Engineer: The target is a DUF2004 domain-containing protein from unclassified Lysinibacillus.

Target sequence: MIPLKNYQFHTSLFGELDVPVDKGLFKNFTITLAGKEIETSLDIFDGILNDDNQAIVQKFLEHIPEMYQKAKSTLFANCHTDSVIAYFIQYVTEVIDEDEDYQKYLLETLSMVAVEEITNEALIDVLEPRCIRISANQLHQLDCVFDFSLDENYSDELLVVYFDENFEVYSISHES

Starting nanobody, numbered sequentially along the chain: EVQLVESGGGLVQAGGSLRLSCVASGIKIKLKRIAWYRQPPGNERDWVATIYRKDLEYADSVKGRFTVSRDNAKNTLYLQMNSLEPEDTATYYCWDKRRKIWGQGTLVTVSS

Computed backbone of the complex, before any changes:
Amino acid sequence: MIPLKNYQFHTSLFGELDVPVDKGLFKNFTITLAGKEIETSLDIFDGILNDDNQAIVQKFLEHIPEMYQKAKSTLFANCHTDSVIAYFIQYVTEVIDEDEDYQKYLLETLSMVAVEEITNEALIDVLEPRCIRISANQLHQLDCVFDFSLDENYSDELLVVYFDENFEVYSISHES
Amino acid sequence: EVQLVESGGGLVQAGGSLRLSCVASGIKIKLKRIAWYRQPPGNERDWVATIYRKDLEYADSVKGRFTVSRDNAKNTLYLQMNSLEPEDTATYYCWDKRRKIWGQGTLVTVSS
């Protein structure tokens, strides 16, 4: 049996990770971001790992706080013009009309008394990151992906923000 | 911890009816995509029906005979099965798509 190679990663967000590599880099762990624990995963299968991939993953991990802020500011800046964000907001509008419990939860979260007070900006402002994934796409390019939602217990709807290796947003999707 | 628990299975004669329940805990099912699947003996799991918000979808083989409904106060999904046929014999499962969680199943046997 040949011993597996281990990649080591370190940041102030989680301290140290020692991850065995066998035809990929796979690990689930928790980071602390803005005082909250966020589920994070490495999910990279490319058949061959090299020093470039390890270095890129380390850079993604180091830049999570900056990408989080950029994700929130990008969503905020585009919340009136982006069709994907508009569709997510339309979903929220429909559900609060249909579900009294969700409406109460959302108004409480927003510190509002009536659904007519709800704005796109207010909804984006209270979005919480639920998980972060560092993965390889079908073109073998690494990305870092943030799932955002308004709640954990009521709905399955996510706004998902994708970052390229330069820590720039390259895609936003609505997932359900 | 999220769990789905099916019940209501049993032995029924062809032409009969049976109502299955799927009780959820750890999540509210009202706004979730939850499905019924069935696994006939010695076969793969087959999709039966899905509920998501107000949208209902059914497999062609059960359309008009099976009805999915939800009781939000009891956090329970139902499958009403009418005009049962021996080919409906299977273990029935509910499935939470987002969380990829299966229940343990409830066996339905339809005798001729």

The structures and binding effects here are model predictions, so experiments might show something different.

Evaluate the effect of L31F/R33S on the binder's affinity.

Analyst: Predicted affinity decreases. The binder's Leu31 rests against target Val95, Tyr154 and Ser155, while its Arg33 only grazes target Asp156 and Ser176. The variant cannot be placed reliably, and neither edit can be blamed alone.

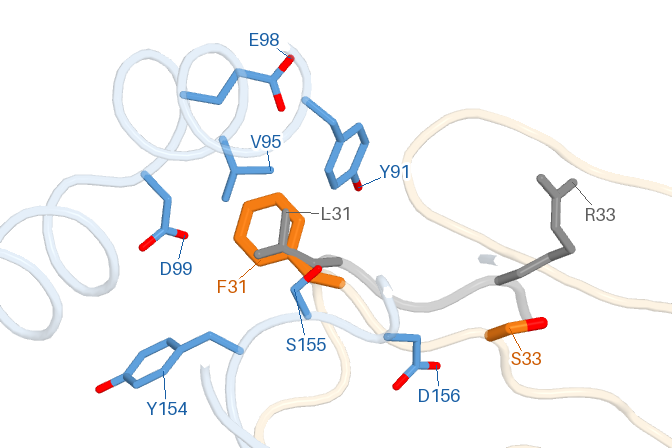
L31F/R33S, with old side chains gray, new ones orange and target residues blue, including Val95, Tyr154 and Asp156. These views use one predicted model apiece and draw its polar contacts as dashes; the discussion ignores those that don't recur across predictions.

Engineer: Does the R98Y variant bind more tightly than the starting design?

Analyst: No, it is predicted to bind less tightly. The binder's Arg98 hydrogen-bonds to the backbone of target Asp156 and lies against that residue and Leu158. Tyrosine yields no dependable pose, suggesting that a neutral ring suits this acidic spot poorly.

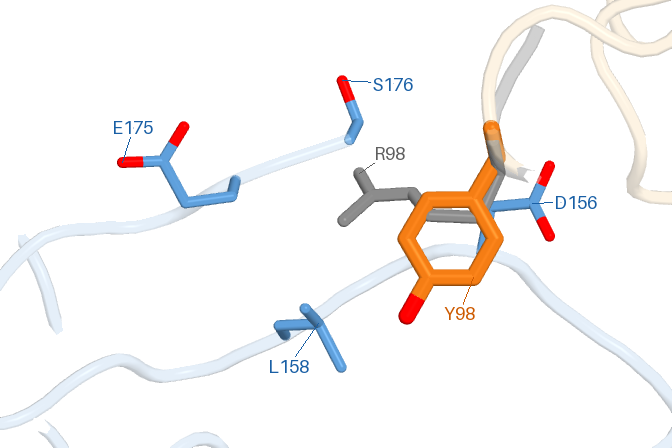
R98Y laid onto the earlier pose, near target Asp156 and Leu158.

Engineer: Classify G26H/K32T as affinity-enhancing, affinity-reducing or neutral.

Analyst: Neutral in the prediction, so the starting design stays. The binder's His26 brushes target Asn153, where glycine had no steady contact. Its Thr32 still touches target Asp156 but lacks lysine's hydrogen bonds to the Asn153 and Tyr154 backbone. Binder Arg98 also trades its bond to target Asp156 for one to Ser149, so gains may offset losses.

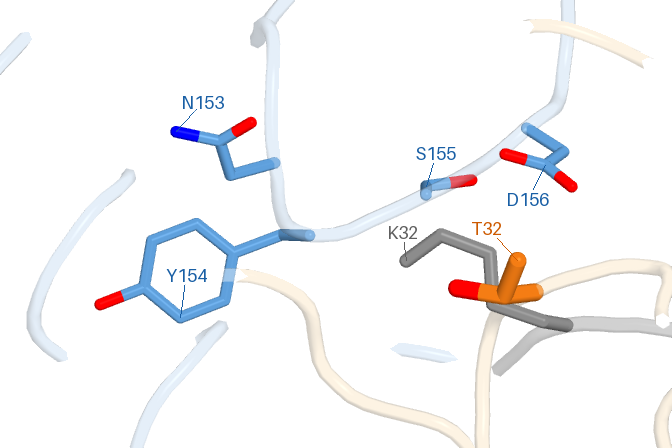
K32T beside target Asn153, Tyr154 and Asp156.

Engineer: Tighter or looser binding after Y52F/R99K?

Analyst: Much tighter, as modelled, making this the best design so far. Binder Phe52 lacks tyrosine's hydrogen bond to target Glu157 and sits against Ser176. At binder position 99, a salt bridge to target Asp156 gives way to hydrogen bonds with Asn153 and the Glu152 backbone.

Asp156 now pairs with binder Lys32, and binder Ile27 and Lys28 gain contacts with Asn153, though some bonds elsewhere disappear. A better fit along this target loop may explain the gain, but neither edit is isolated.

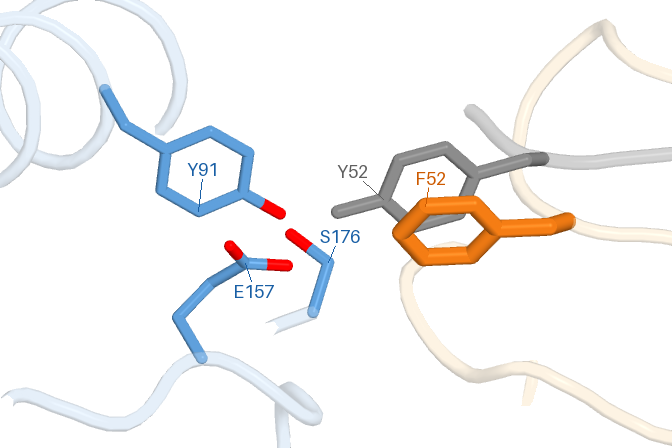
Y52F near target Tyr91, Glu157 and Ser176.

Engineer: With Y52F/R99K carried forward, evaluate the effect of K32Q/R33H.

Analyst: Computed affinity decreases sharply. Binder Lys32 runs along target Tyr154 and Ser155 and forms a salt bridge with Asp156, to which binder Arg33 makes a backbone hydrogen bond. No clear binding mode emerges for the variant. Both replacements are largely uncharged, which plausibly weakens attraction to this acidic loop.

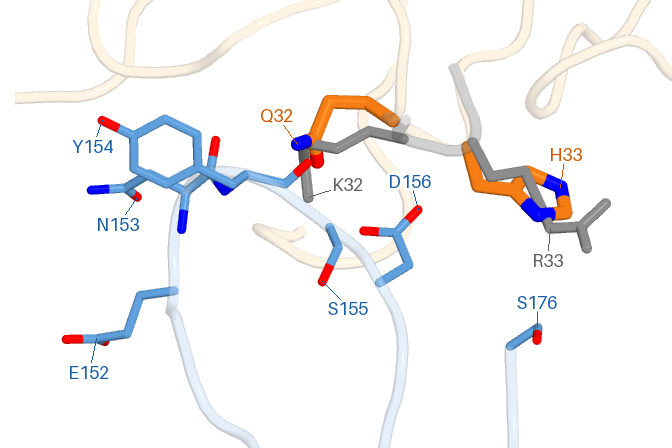
K32Q/R33H overlaid on the earlier pose, beside target Tyr154, Ser155 and Asp156.

Engineer: Does K30N/R98K bind more tightly than the best design so far?

Analyst: No, far less tightly by prediction, and its placement is uncertain. Binder Lys30 and Arg98 hydrogen-bond to the target backbone at Glu98 and Asp156, respectively. Asparagine may be too short, while lysine keeps arginine's charge without its flat, multiple-donor tip. Either could matter.

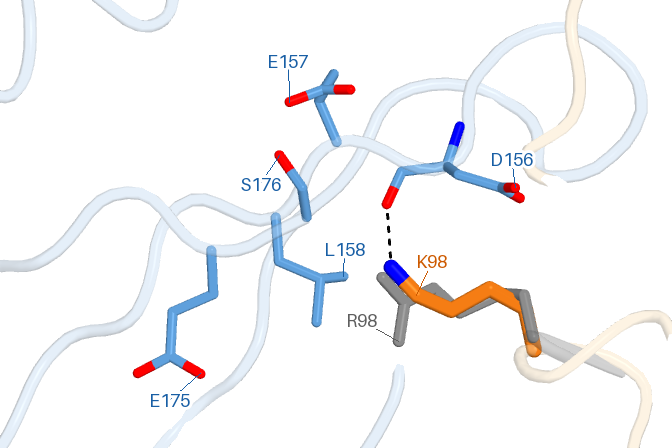
R98K near target Asp156, Glu157 and Leu158.

Engineer: How would you classify L31F/K97R?

Analyst: Affinity-enhancing in the model, and both edits are kept. Binder Phe31 retains leucine's contact with target Val95 and reaches Glu98 and Asp99 instead of Ser155. Binder Arg97 hydrogen-bonds to the backbone of target Ser176, which lysine hardly reached, and binder Lys28 gains a salt bridge to Asp99. The earlier setback with L31F may therefore reflect R33S or the different surrounding sequence.

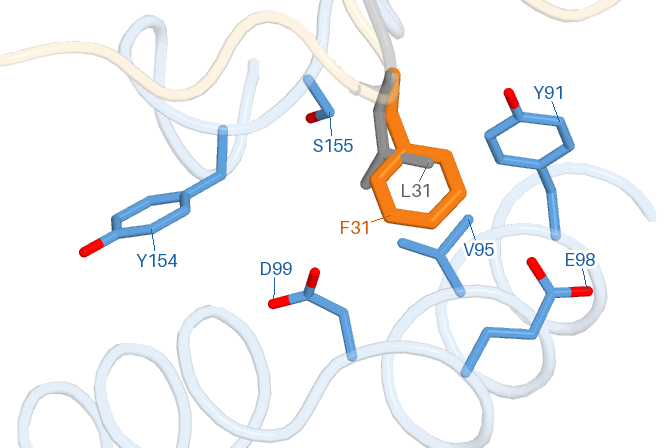
L31F among target Val95, Glu98 and Asp99.

Engineer: Tighter or looser after F31Y?

Analyst: Much looser, the prediction says. Binder Tyr31 still contacts target Val95 and Asp99 and adds a hydrogen bond to Glu98. However, binder Lys32 leaves target Tyr154, and binder Arg53 swaps a hydrogen bond with target Tyr91 for a salt bridge with Glu94. The hydroxyl may be costly to accommodate, but these contacts hardly explain so large a drop.

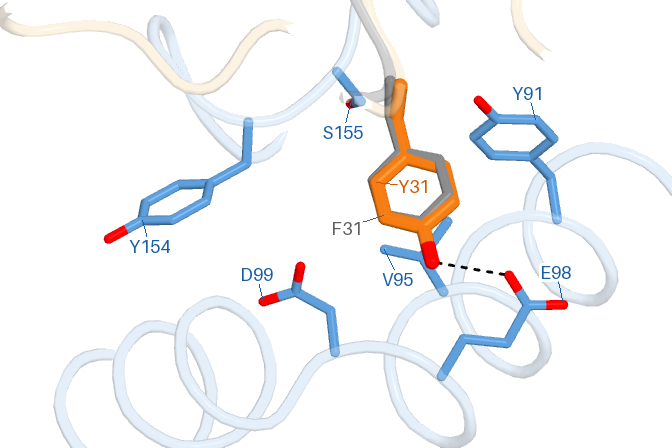
F31Y beside target Val95, Glu98 and Tyr154.

Engineer: Evaluate the effect of F52R/R97K on affinity.

Analyst: Affinity is expected to decrease. Binder Arg52 adds a salt bridge to target Glu157 and a hydrogen bond to Ser176. Meanwhile, binder Lys97 gives up the bond to Ser176's backbone, and binder Lys100 loses its salt bridge to target Glu39. The new polar contacts apparently do not repay the losses.

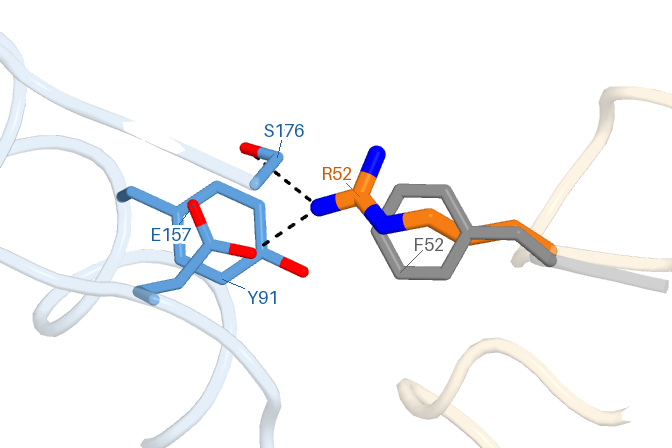
F52R near target Glu157 and Ser176.

Engineer: Does K28A/K32Y bind more tightly than the best design so far?

Analyst: No, it is modelled as binding far less tightly, with no trustworthy pose. Binder Lys28 forms salt bridges with target Asp99 and Asp101, as binder Lys32 does with target Asp156. Neither alanine nor tyrosine can supply those charge pairs, a likely cause.

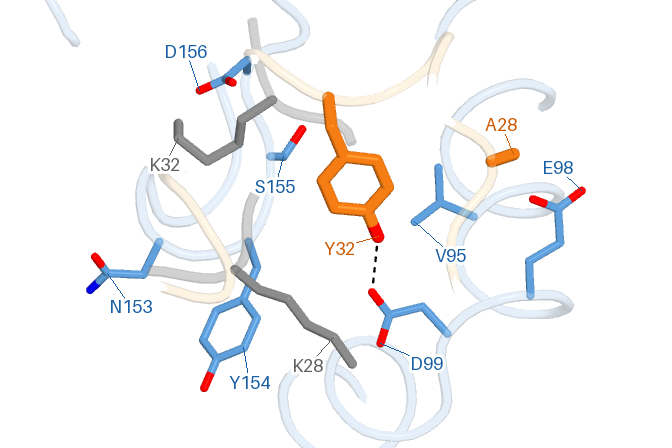
K28A/K32Y near target Asp99, Tyr154 and Asp156.

Engineer: Classify the R97K/R98Y variant.

Analyst: Strongly affinity-reducing, by prediction. The two binder arginines hydrogen-bond to the target backbone at Ser176 and Asp156, and the variant's contacts cannot be assigned. R98Y was already unfavorable alone, so it probably contributes.

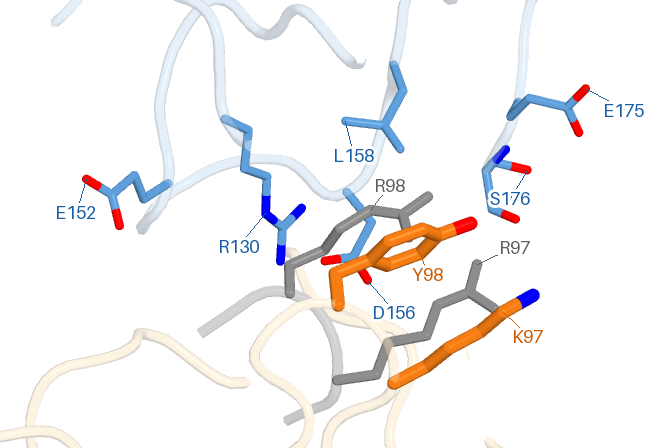
R97K/R98Y beside target Asp156, Leu158 and Ser176.

Engineer: Tighter or looser after R53Y/R98Y?

Analyst: Predicted binding is far looser, without a convincing pose. Besides Arg98, the binder loses Arg53, which hydrogen-bonds to target Tyr91 and pairs with target Glu98. Removing positive charge opposite both the acidic helix and the acidic loop is a plausible reason.

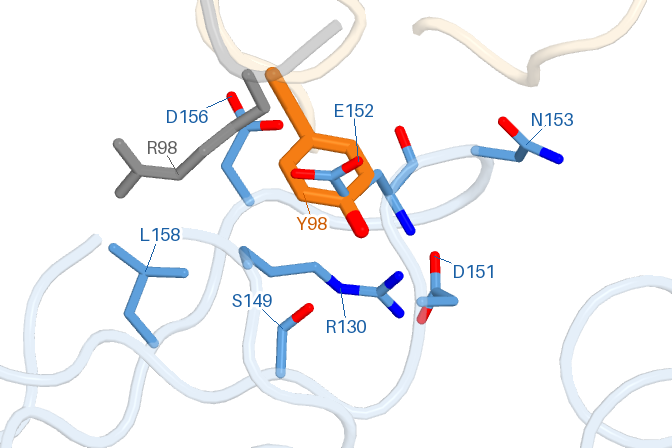
R98Y placed on the earlier pose, near target Glu152, Asp156 and Leu158.

Engineer: What effect does K28D/R98K have on affinity?

Analyst: Computed affinity falls steeply, and the bound arrangement is unclear. Binder Asp28 would put a negative charge where lysine pairs with target Asp99 and Asp101, probably causing repulsion. R98K may also disturb the hold on target Asp156 and Leu158, though its share is unknown.

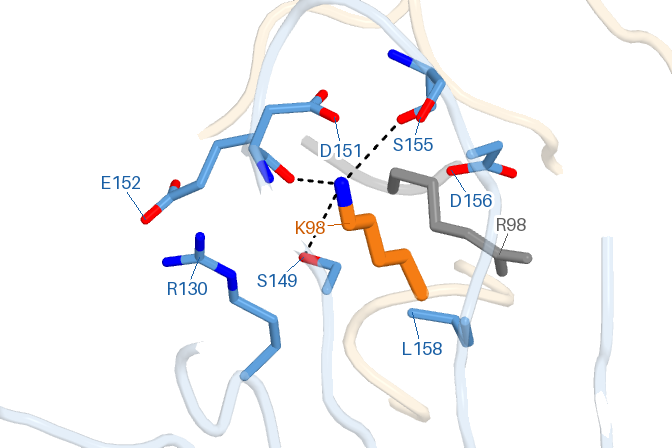
R98K among target Glu152, Asp156 and Leu158.

Engineer: Does I34M bind more tightly than the best design so far?

Analyst: Yes, more tightly in the prediction, and the edit is carried forward. Neither side chain makes steady contact with the target, so the effect looks indirect, perhaps through packing within the nanobody. Binder Lys30 exchanges its hydrogen bond to target Glu98's backbone for a salt bridge. Target Glu94 gains packing from binder Phe31 and a salt bridge from binder Arg53, while packing against target Asp99 diminishes.

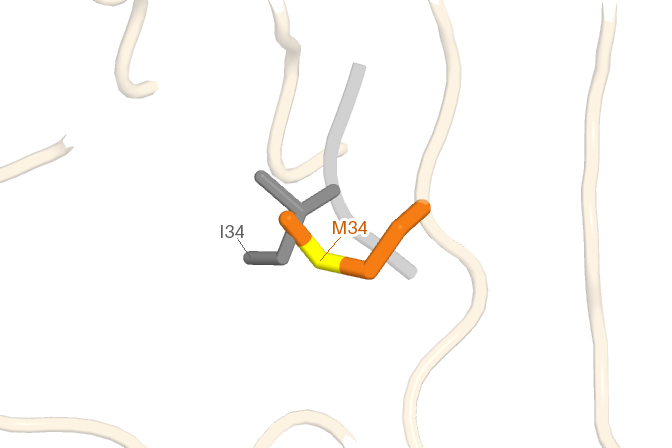
I34M, with no target residue near enough to be drawn.

Engineer: Is I27L/K28I affinity-enhancing, affinity-reducing or neutral?

Analyst: Strongly affinity-reducing, as computed. Binder Ile27 leans on target Asn153, while binder Lys28 bonds to that residue backbone to backbone and pairs with target Asp99 and Asp101. The variant has no settled pose. The lost charge is a likely cause, although leucine's different branching could contribute.

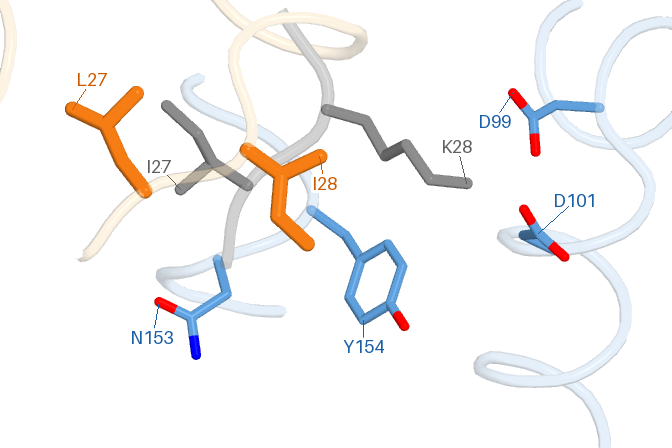
I27L/K28I near target Asp99, Asp101 and Asn153.

Engineer: Tighter or looser after K30L/F31G?

Analyst: Much looser in the model. Binder Leu30 touches target Glu98 but cannot keep the salt bridge. Binder Gly31 gains a backbone hydrogen bond with target Asp156, yet has no ring to cover Glu94, Val95 and Glu98. The weakened contact with this helix probably outweighs the new bond.

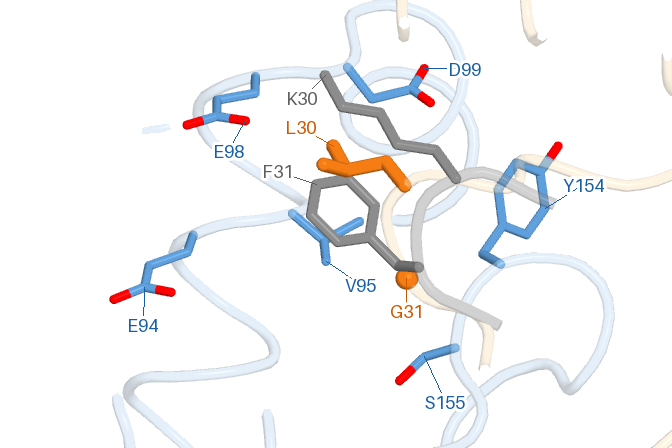
K30L/F31G beside target Glu94, Val95 and Glu98.

Engineer: Evaluate the effect of F31G/R98V.

Analyst: Predicted affinity decreases greatly, leaving no reliable picture of the complex. Glycine again removes the binder's ring from the target helix, and valine is probably too short and nonpolar to replace arginine against target Glu152, Asp156 and Leu158.

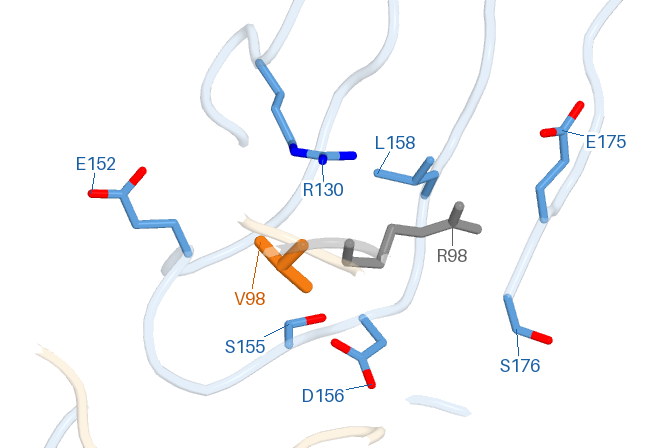
R98V near target Glu152, Asp156 and Leu158.

Engineer: Which design is best overall?

Analyst: The one carrying L31F/I34M/Y52F/K97R/R99K. It is predicted to bind far more tightly than the start, with moderate confidence in its interface.

Final sequence: EVQLVESGGGLVQAGGSLRLSCVASGIKIKFKRMAWYRQPPGNERDWVATIFRKDLEYADSVKGRFTVSRDNAKNTLYLQMNSLEPEDTATYYCWDRRKKIWGQGTLVTVSS

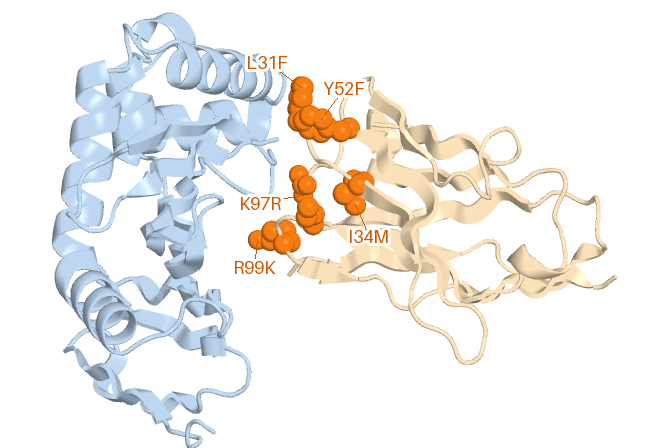
The final complex, with the target pale blue, the binder pale orange and side chains that differ from the start as orange spheres.

Engineer: What does this target want from a binder?

Analyst: The predictions favor long, positive side chains against its acidic surface. In CDR1, that means Lys28 for target Asp99 and Asp101, Lys30 for target Glu98, and Lys32 for target Asp156, although threonine was tolerated there before that salt bridge formed. In CDR2, Arg53 meets target Tyr91 and Glu94. In CDR3, Arg98 holds target Asp156 and Leu158, flanked by Arg97 at target Ser176 and Lys99 at target Asn153.

They also favor binder Phe31 against the target helix and binder Phe52 against target Ser176, though each arrived with another edit, while binder Met34 seems to help indirectly.

They disfavor replacing binder Arg98, removing the positive charge at position 28, and putting tyrosine or glycine at position 31, with much of that evidence coming from paired edits. An extra hydrogen bond or salt bridge does not guarantee tighter predicted binding, especially when existing contacts are lost.